# Shaping a minibinder against a bacterial DUF4440 protein

The target is a bacterial protein containing a DUF4440 domain. Its site consists of a helix, the loop that follows it, neighbouring strand residues and a second, proline-containing loop. The binder is a helical miniprotein of 86 residues.

Target sequence: MTRSSSFAVAAALSLVWVSTACTAPDHARNEQDLRQLVKAQTEAWNAHDATAWTQDFTDDADFINIVGTVFQGRAEIETRHAAIFASIFKTSHAKVTVRKIHFPSEDIAVVDTTHEVTGHTGLPPGVQNTEEGLLRTQMRYVLKRTQKQWRIVSGQNTDVKPAPKPAP

Starting binder sequence: MSKKAKENIAEFLKQKKITLAYIKAGKKKKAQAALMKLLKIMLGFEAIYQKQKADEGPNDPEAKKLKAADDPMHKIANKLVARLFI

Here is the predicted structure of the unmutated complex.
Amino acid sequence: MTRSSSFAVAAALSLVWVSTACTAPDHARNEQDLRQLVKAQTEAWNAHDATAWTQDFTDDADFINIVGTVFQGRAEIETRHAAIFASIFKTSHAKVTVRKIHFPSEDIAVVDTTHEVTGHTGLPPGVQNTEEGLLRTQMRYVLKRTQKQWRIVSGQNTDVKPAPKPAP
Amino acid sequence: MSKKAKENIAEFLKQKKITLAYIKAGKKKKAQAALMKLLKIMLGFEAIYQKQKADEGPNDPEAKKLKAADDPMHKIANKLVARLFI
Repeated sequence: MTRSSSFAVAAALSLVWVSTACTAPDHARNEQDLRQLVKAQTEAWNAHDATAWTQDFTDDADFINIVGTVFQGRAEIETRHAAIFASIFKTSHAKVTVRKIHFPSEDIAVVDTTHEVTGHTGLPPGVQNTEEGLLRTQMRYVLKRTQKQWRIVSGQNTDVKPAPKPAP
Repeated sequence: MSKKAKENIAEFLKQKKITLAYIKAGKKKKAQAALMKLLKIMLGFEAIYQKQKADEGPNDPEAKKLKAADDPMHKIANKLVARLFI
């Protein structure tokens, strides 16, 4: 009875400890970390701070913007965003919503966000507002976790076109 | 208009010429670098305008004069950004 009770208590404590440590996988923390990355990036957009907006890209990340231009490396991505934050998006405000996060593997994430930009004073050639005064885009990031830190290795933004106008 | 504001306009026009010369020469990387300097000059002038507007209001005659110079700078910059960074 005492030996059985001692093993049962030790086994129960081990199961509780192992359950707390082992059954709380990093998926919830990883999702929280990725949502925080998006939140910080949104704050950087609204501060019009290109350095902060690109801080979580890897040095060799690529990015495809809404008109199909490919930027190779964080430095090119940063310079492009600094240019639009000094010009057509200088007075802009972004609302960013996480649409989906999924993990193709343990250290690879795909994060899809919807960006809703207002207050801009211009648009890239060939781009129309999705709705009056509103530019909506769908962004896809591919991220890799290295040393417990998520970094964007690739990104593509896609223009959401306006709905067709109703017939007269 | 202040001496600083007039100097900023002159610097903007000089840097615009440099940027356009690199575009004409097909030197995209140098044109991009020149445009980033142009944008810094424009933002410096914008700060002068925004301070005058905040201090004296948007209908102040000096604020209106500064706005009249600032608006064309932004139009030029937007066109060049679209050419070089889109």

The binder's second helix lies along the target helix, from a salt bridge between binder K29 and target E76 to another between binder E46 and target K90 in the following loop. Its third helix and tail touch the same target helix and reach target V67, T69, I88, P124 and P125.

All structures and binding effects here are computed, and it would take experiments to confirm them. Each candidate is made from the running best, initially the starting design, and compared with it. Swap positions always refer to the binder.

## Along the target helix and its flanking loops

The first candidate combines M to V at position 36 with E to Q at position 46, and predicted affinity falls sharply. In the binder's second helix, M36 lies against target T79, A82 and A83, while E46 pairs with target K90. Valine shortens the hydrophobic reach, and glutamine removes the negative charge. The variant cannot be placed reliably on the target, so its contacts are unknown, and either swap or both could be responsible.

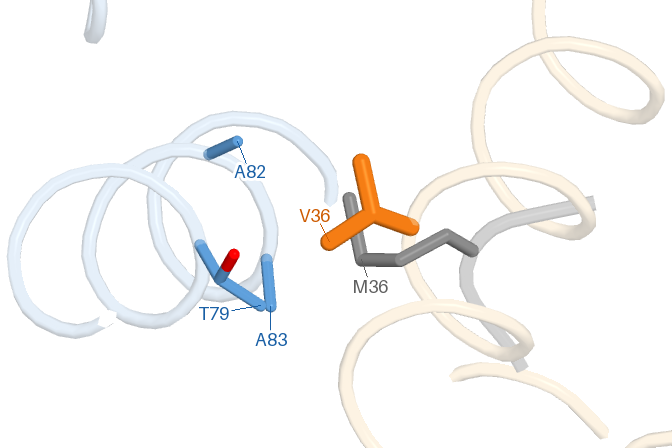
M to V at position 36 is shown beside target T79, A82 and A83, with the old side chain gray, the new one orange and target residues blue. These views use one predicted model apiece and draw its polar contacts as dashes; the description keeps to bonds found in a majority of the models.

The next candidate pairs E to D at position 46 with I to F at position 86, and the modelled interaction gets much stronger. Binder D46 keeps the salt bridge to target K90, although the shorter side chain no longer rests against the lysine. At the binder's tail, F86 retains contact with target V67 and P124 and the backbone hydrogen bond to T69, while exchanging P125 for I84 and I88.

Nearby, binder N78 gains contact with target S87 and a hydrogen bond to T121, binder V81 reaches target I84, and binder A82 leaves target P125. The aromatic ring plausibly fills a hydrophobic hollow more fully, but neither swap is tested alone. Both pass into the new running best.

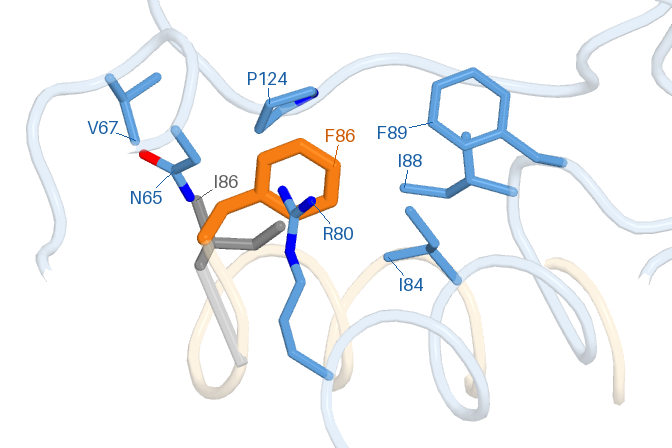
I to F at position 86 is shown among target residues including V67, I84, I88 and P124.

With V to L at position 81, the design is predicted to bind far worse. Binder V81, in the third helix, sits against target A83, I84 and S87, whereas leucine touches A83 and I88. Binder N78 also loses its contacts with target S87 and I88, including a hydrogen bond to the I88 backbone. Binder A82 and F86 now reach target P125, but the longer side chain seems to disturb a close fit. Valine stays.

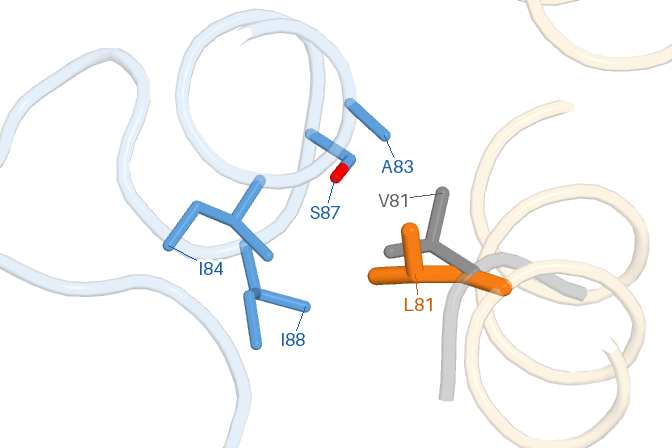
V to L at position 81 is shown with target A83, I84, S87 and I88.

Swapping A to K at position 47 leaves predicted affinity essentially unchanged. Neither residue at this second-helix position makes a lasting contact with the target, so the added charge probably has no partner. The swap is not kept.

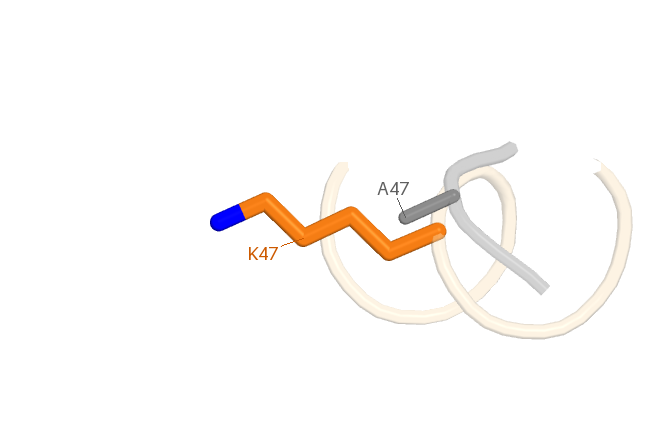
A to K at position 47 is shown, with no target residue near enough to draw.

## The helix face around target A83

The candidate with F to L at position 85 shows a steep fall in predicted affinity. Binder F85, at the end of the third helix, covers target T79, R80 and A83, and its backbone hydrogen bonds to R80. With leucine, no dependable bound arrangement emerges. Since leucine is also hydrophobic, the ring's size or flat shape probably matters, and F85 remains.

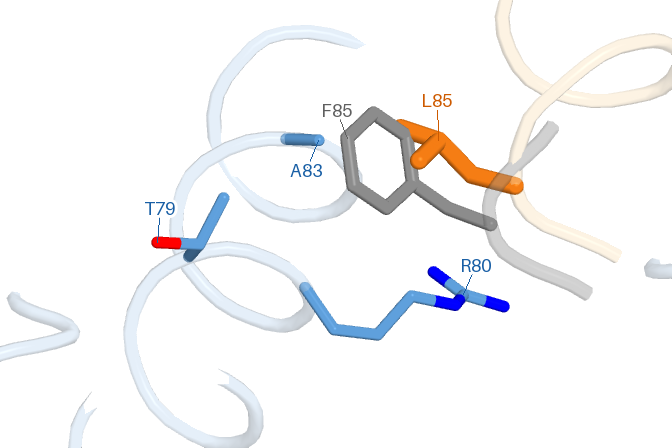
F to L at position 85 is shown beside target T79, R80 and A83.

On swapping M to F at position 36, the modelled interface deteriorates badly. Phenylalanine still touches target A82 and A83 but loses T79. Methionine's flexible, unbranched chain may follow this helix surface in a way that a rigid ring cannot. The running best keeps M36.

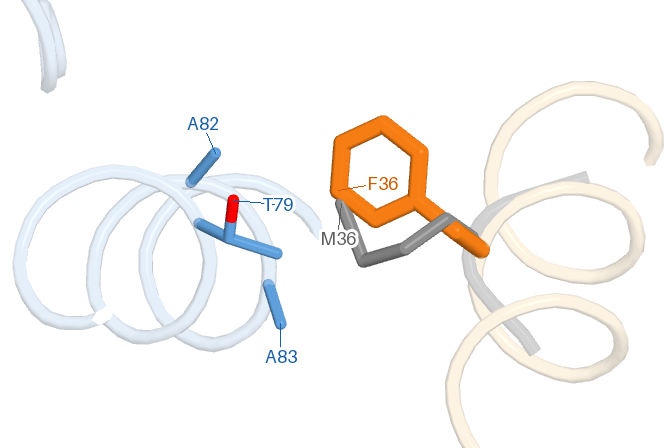
M to F at position 36 is shown against target T79, A82 and A83.

Combining M to I at position 36 with F to D at position 85 makes the modelled interaction far weaker. Both original residues touch target T79 and A83, and the variant has no trustworthy placement from which to read new contacts. Isoleucine adds branching near the backbone, while aspartate puts a charge where a ring covered the target. Either could be costly, and neither is carried forward.

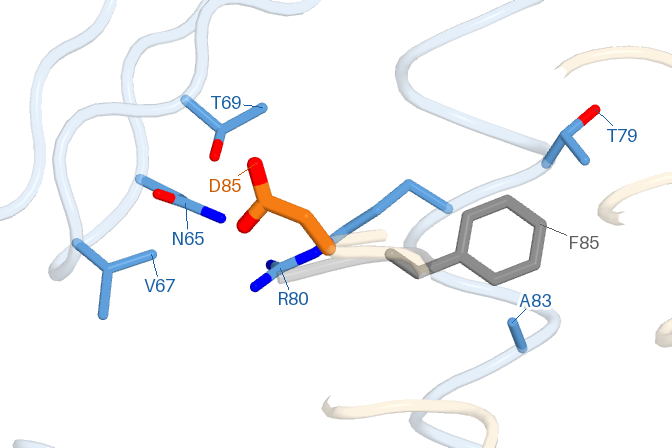
F to D at position 85 is shown with the variant overlaid on the earlier design's pose, near target residues including T79, R80 and A83.

## The binder's tail and the end of its third helix

Changing F to P at position 86 leaves the modelled interaction about as strong as before. Proline gives up the ring's contacts with target V67, I84, I88 and P124 and touches P125, while its backbone hydrogen bonds to target N65 and R80 as well as T69. Binder A82 also reaches target P125, but binder N78 loses contact with target S87 and hydrogen bonds to I88 and T121. The gains appear to offset the losses, and the running best retains F86.

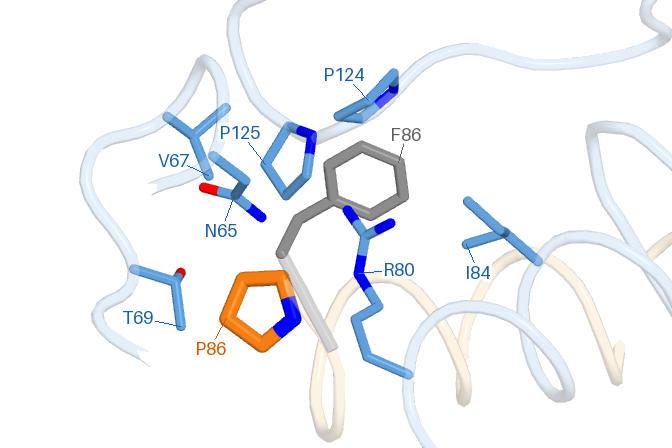
F to P at position 86 is shown among target residues including N65, T69, R80 and P125.

With A to I at position 82, predicted affinity rises. In the binder's third helix, alanine touches only target P124, while isoleucine reaches target I88 too. The larger hydrophobic side chain probably fills space between the two target loops. This candidate becomes the running best.

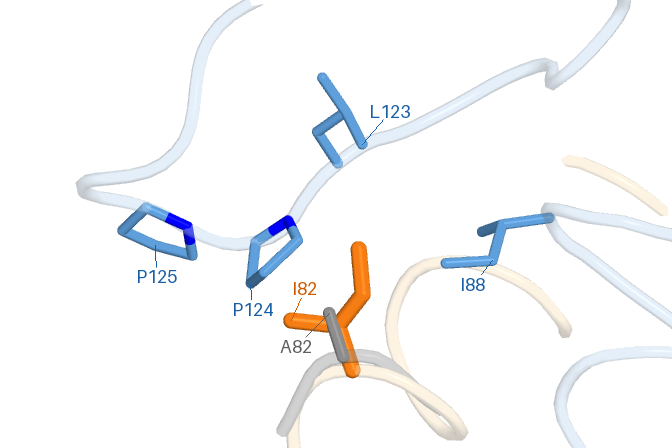
A to I at position 82 is shown with target I88, L123, P124 and P125.

A candidate carrying F to I at position 85 is predicted to bind much worse. Isoleucine preserves the backbone hydrogen bond to target R80 and contact with R80 and A83, but it no longer reaches T79. Together with the leucine result, this suggests that a smaller aliphatic group cannot replace the ring's broad surface. F85 stays.

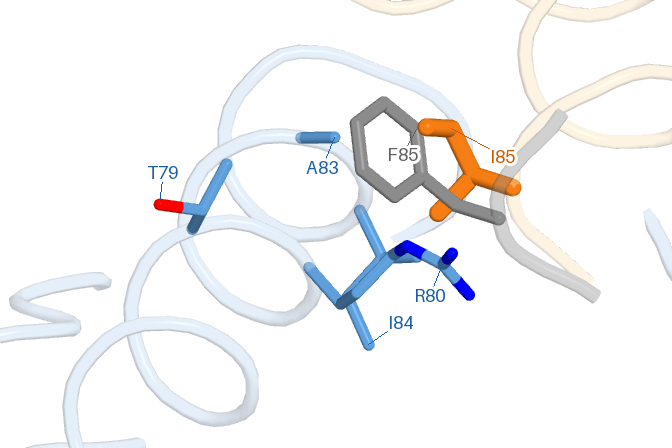
F to I at position 85 is shown beside target T79, R80, A83 and I84.

After swapping F to S at position 86, the modelled interaction gets weaker. The backbone hydrogen bond to target T69 survives, but contacts with V67, R80, I84, I88 and P124 give way to contact with P125. Binder I82 also shifts from target P124 to P125. Serine loses the ring's hydrophobic coverage without the extra backbone bonds seen with proline, which may explain their different outcomes. The swap is dropped.

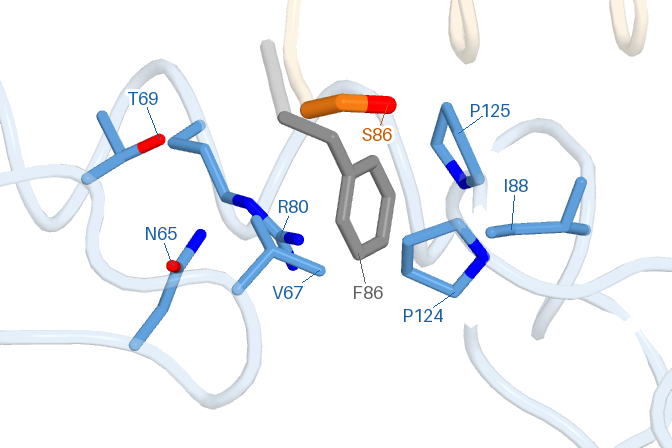
F to S at position 86 is shown among target residues including V67, T69, I88, P124 and P125.

## Around target A86 to K90

With M to F at position 42, the modelled interface improves. Binder M42, in the second helix, only grazes target A86, whereas phenylalanine lies against target K90. Lysine's long hydrocarbon stem can make a good partner for a ring. In the third helix, binder H74 also gains contact with target S87 and hydrogen bonds to the S87 backbone and to T121, so some of the benefit may be indirect. F42 joins the running best.

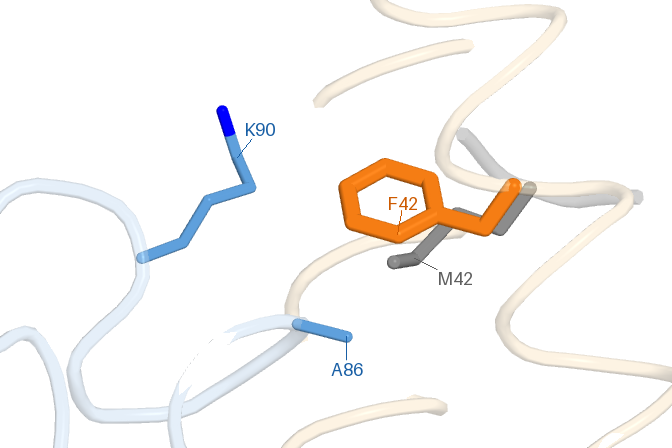
M to F at position 42 is shown with target A86 and K90.

Predicted affinity holds roughly steady for L to Q at position 43. Leucine at this second-helix position touches target A86 and K90, and glutamine keeps only A86. The lost contact seems dispensable, perhaps because binder F42 and D46 already engage that lysine. The running best keeps L43.

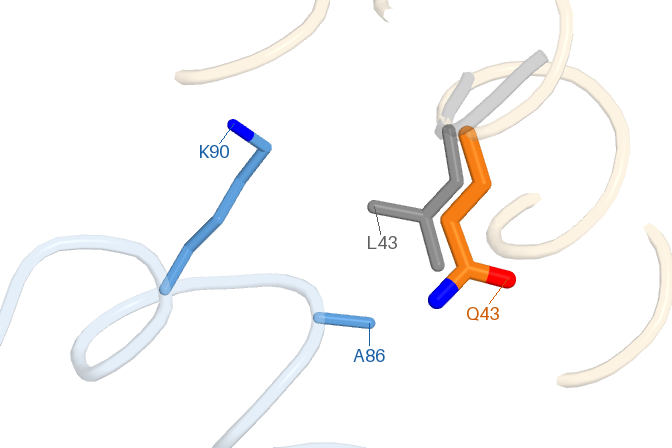
L to Q at position 43 is shown beside target A86 and K90.

When the swap is L to R at position 39, predicted affinity falls. Binder L39, also in the second helix, covers target A83 and A86. Arginine keeps A86 but trades A83 for target A82, hydrogen bonding to its backbone, while binder I82 gains target L123. These alanines offer a nonpolar surface, so the new bond may not repay the cost of drawing a charged group partly out of water. Leucine is retained.

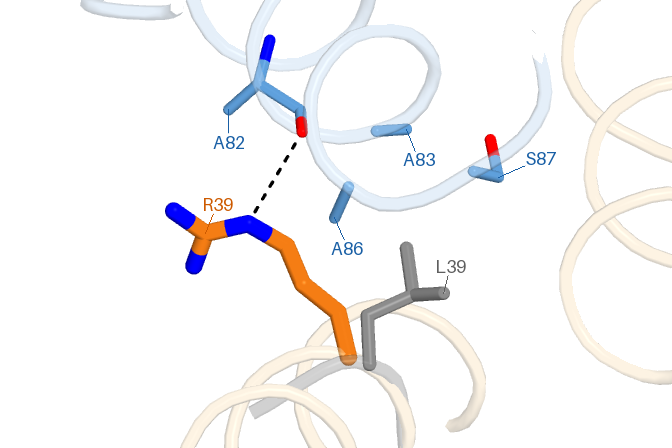
L to R at position 39 is shown with target A82, A83, A86 and S87.

The candidate with N to D at position 78 is predicted to bind about equally well. Like asparagine, aspartate in the third helix touches target I88 and hydrogen bonds to the I88 backbone and to T121. It loses contact with target S87 and the bond to the T121 backbone, while binder I82 gains target L123. The similar shape apparently preserves enough of the polar network, but the swap is not adopted.

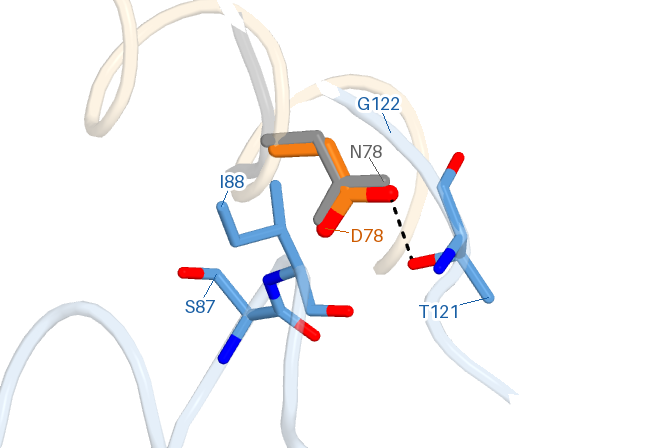
N to D at position 78 is shown with target S87, I88, T121 and G122.

## The interface as a whole

The overall best design carries M to F at position 42, E to D at position 46, A to I at position 82 and I to F at position 86. It is predicted to bind far better than the start, and its interface is modelled with confidence.

Final binder sequence: MSKKAKENIAEFLKQKKITLAYIKAGKKKKAQAALMKLLKIFLGFDAIYQKQKADEGPNDPEAKKLKAADDPMHKIANKLVIRLFF

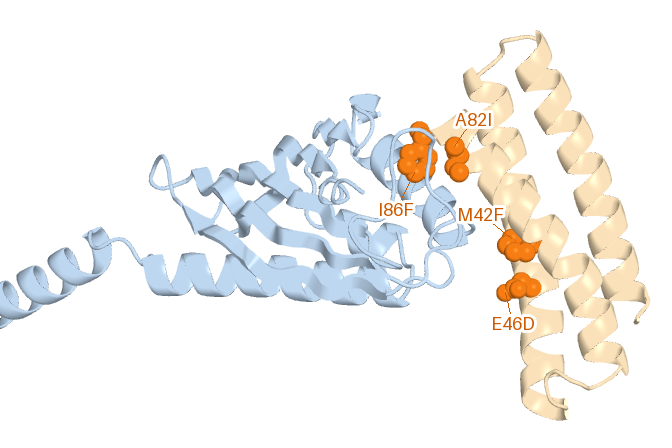
The whole final complex is shown with the target pale blue, the binder pale orange and the side chains that differ from the start as orange spheres.

Against the target helix, the predictions favor closely fitted hydrophobic side chains on the binder: flexible methionine at 36, leucine at 39, compact valine at 81 and an aromatic ring at 85. Toward the loops they favor more bulk, with isoleucine at 82 between target I88 and P124 and phenylalanine at 42 beside target K90. Binder position 86 suits phenylalanine, although proline does about as well with different backbone bonds.

Polar contacts border this core. The favored design pairs binder K29 with target E76 and an acid at 46 with target K90, while binder H74 and N78 hydrogen bond to the loops, though the individual worth of these contacts is not established. The binder tolerates glutamine at 43, lysine at 47 and aspartate at 78 without predicted gain. The predictions argue against a ring at 36, arginine at 39, leucine at 81, serine at 86 and smaller aliphatic side chains in place of the ring at 85.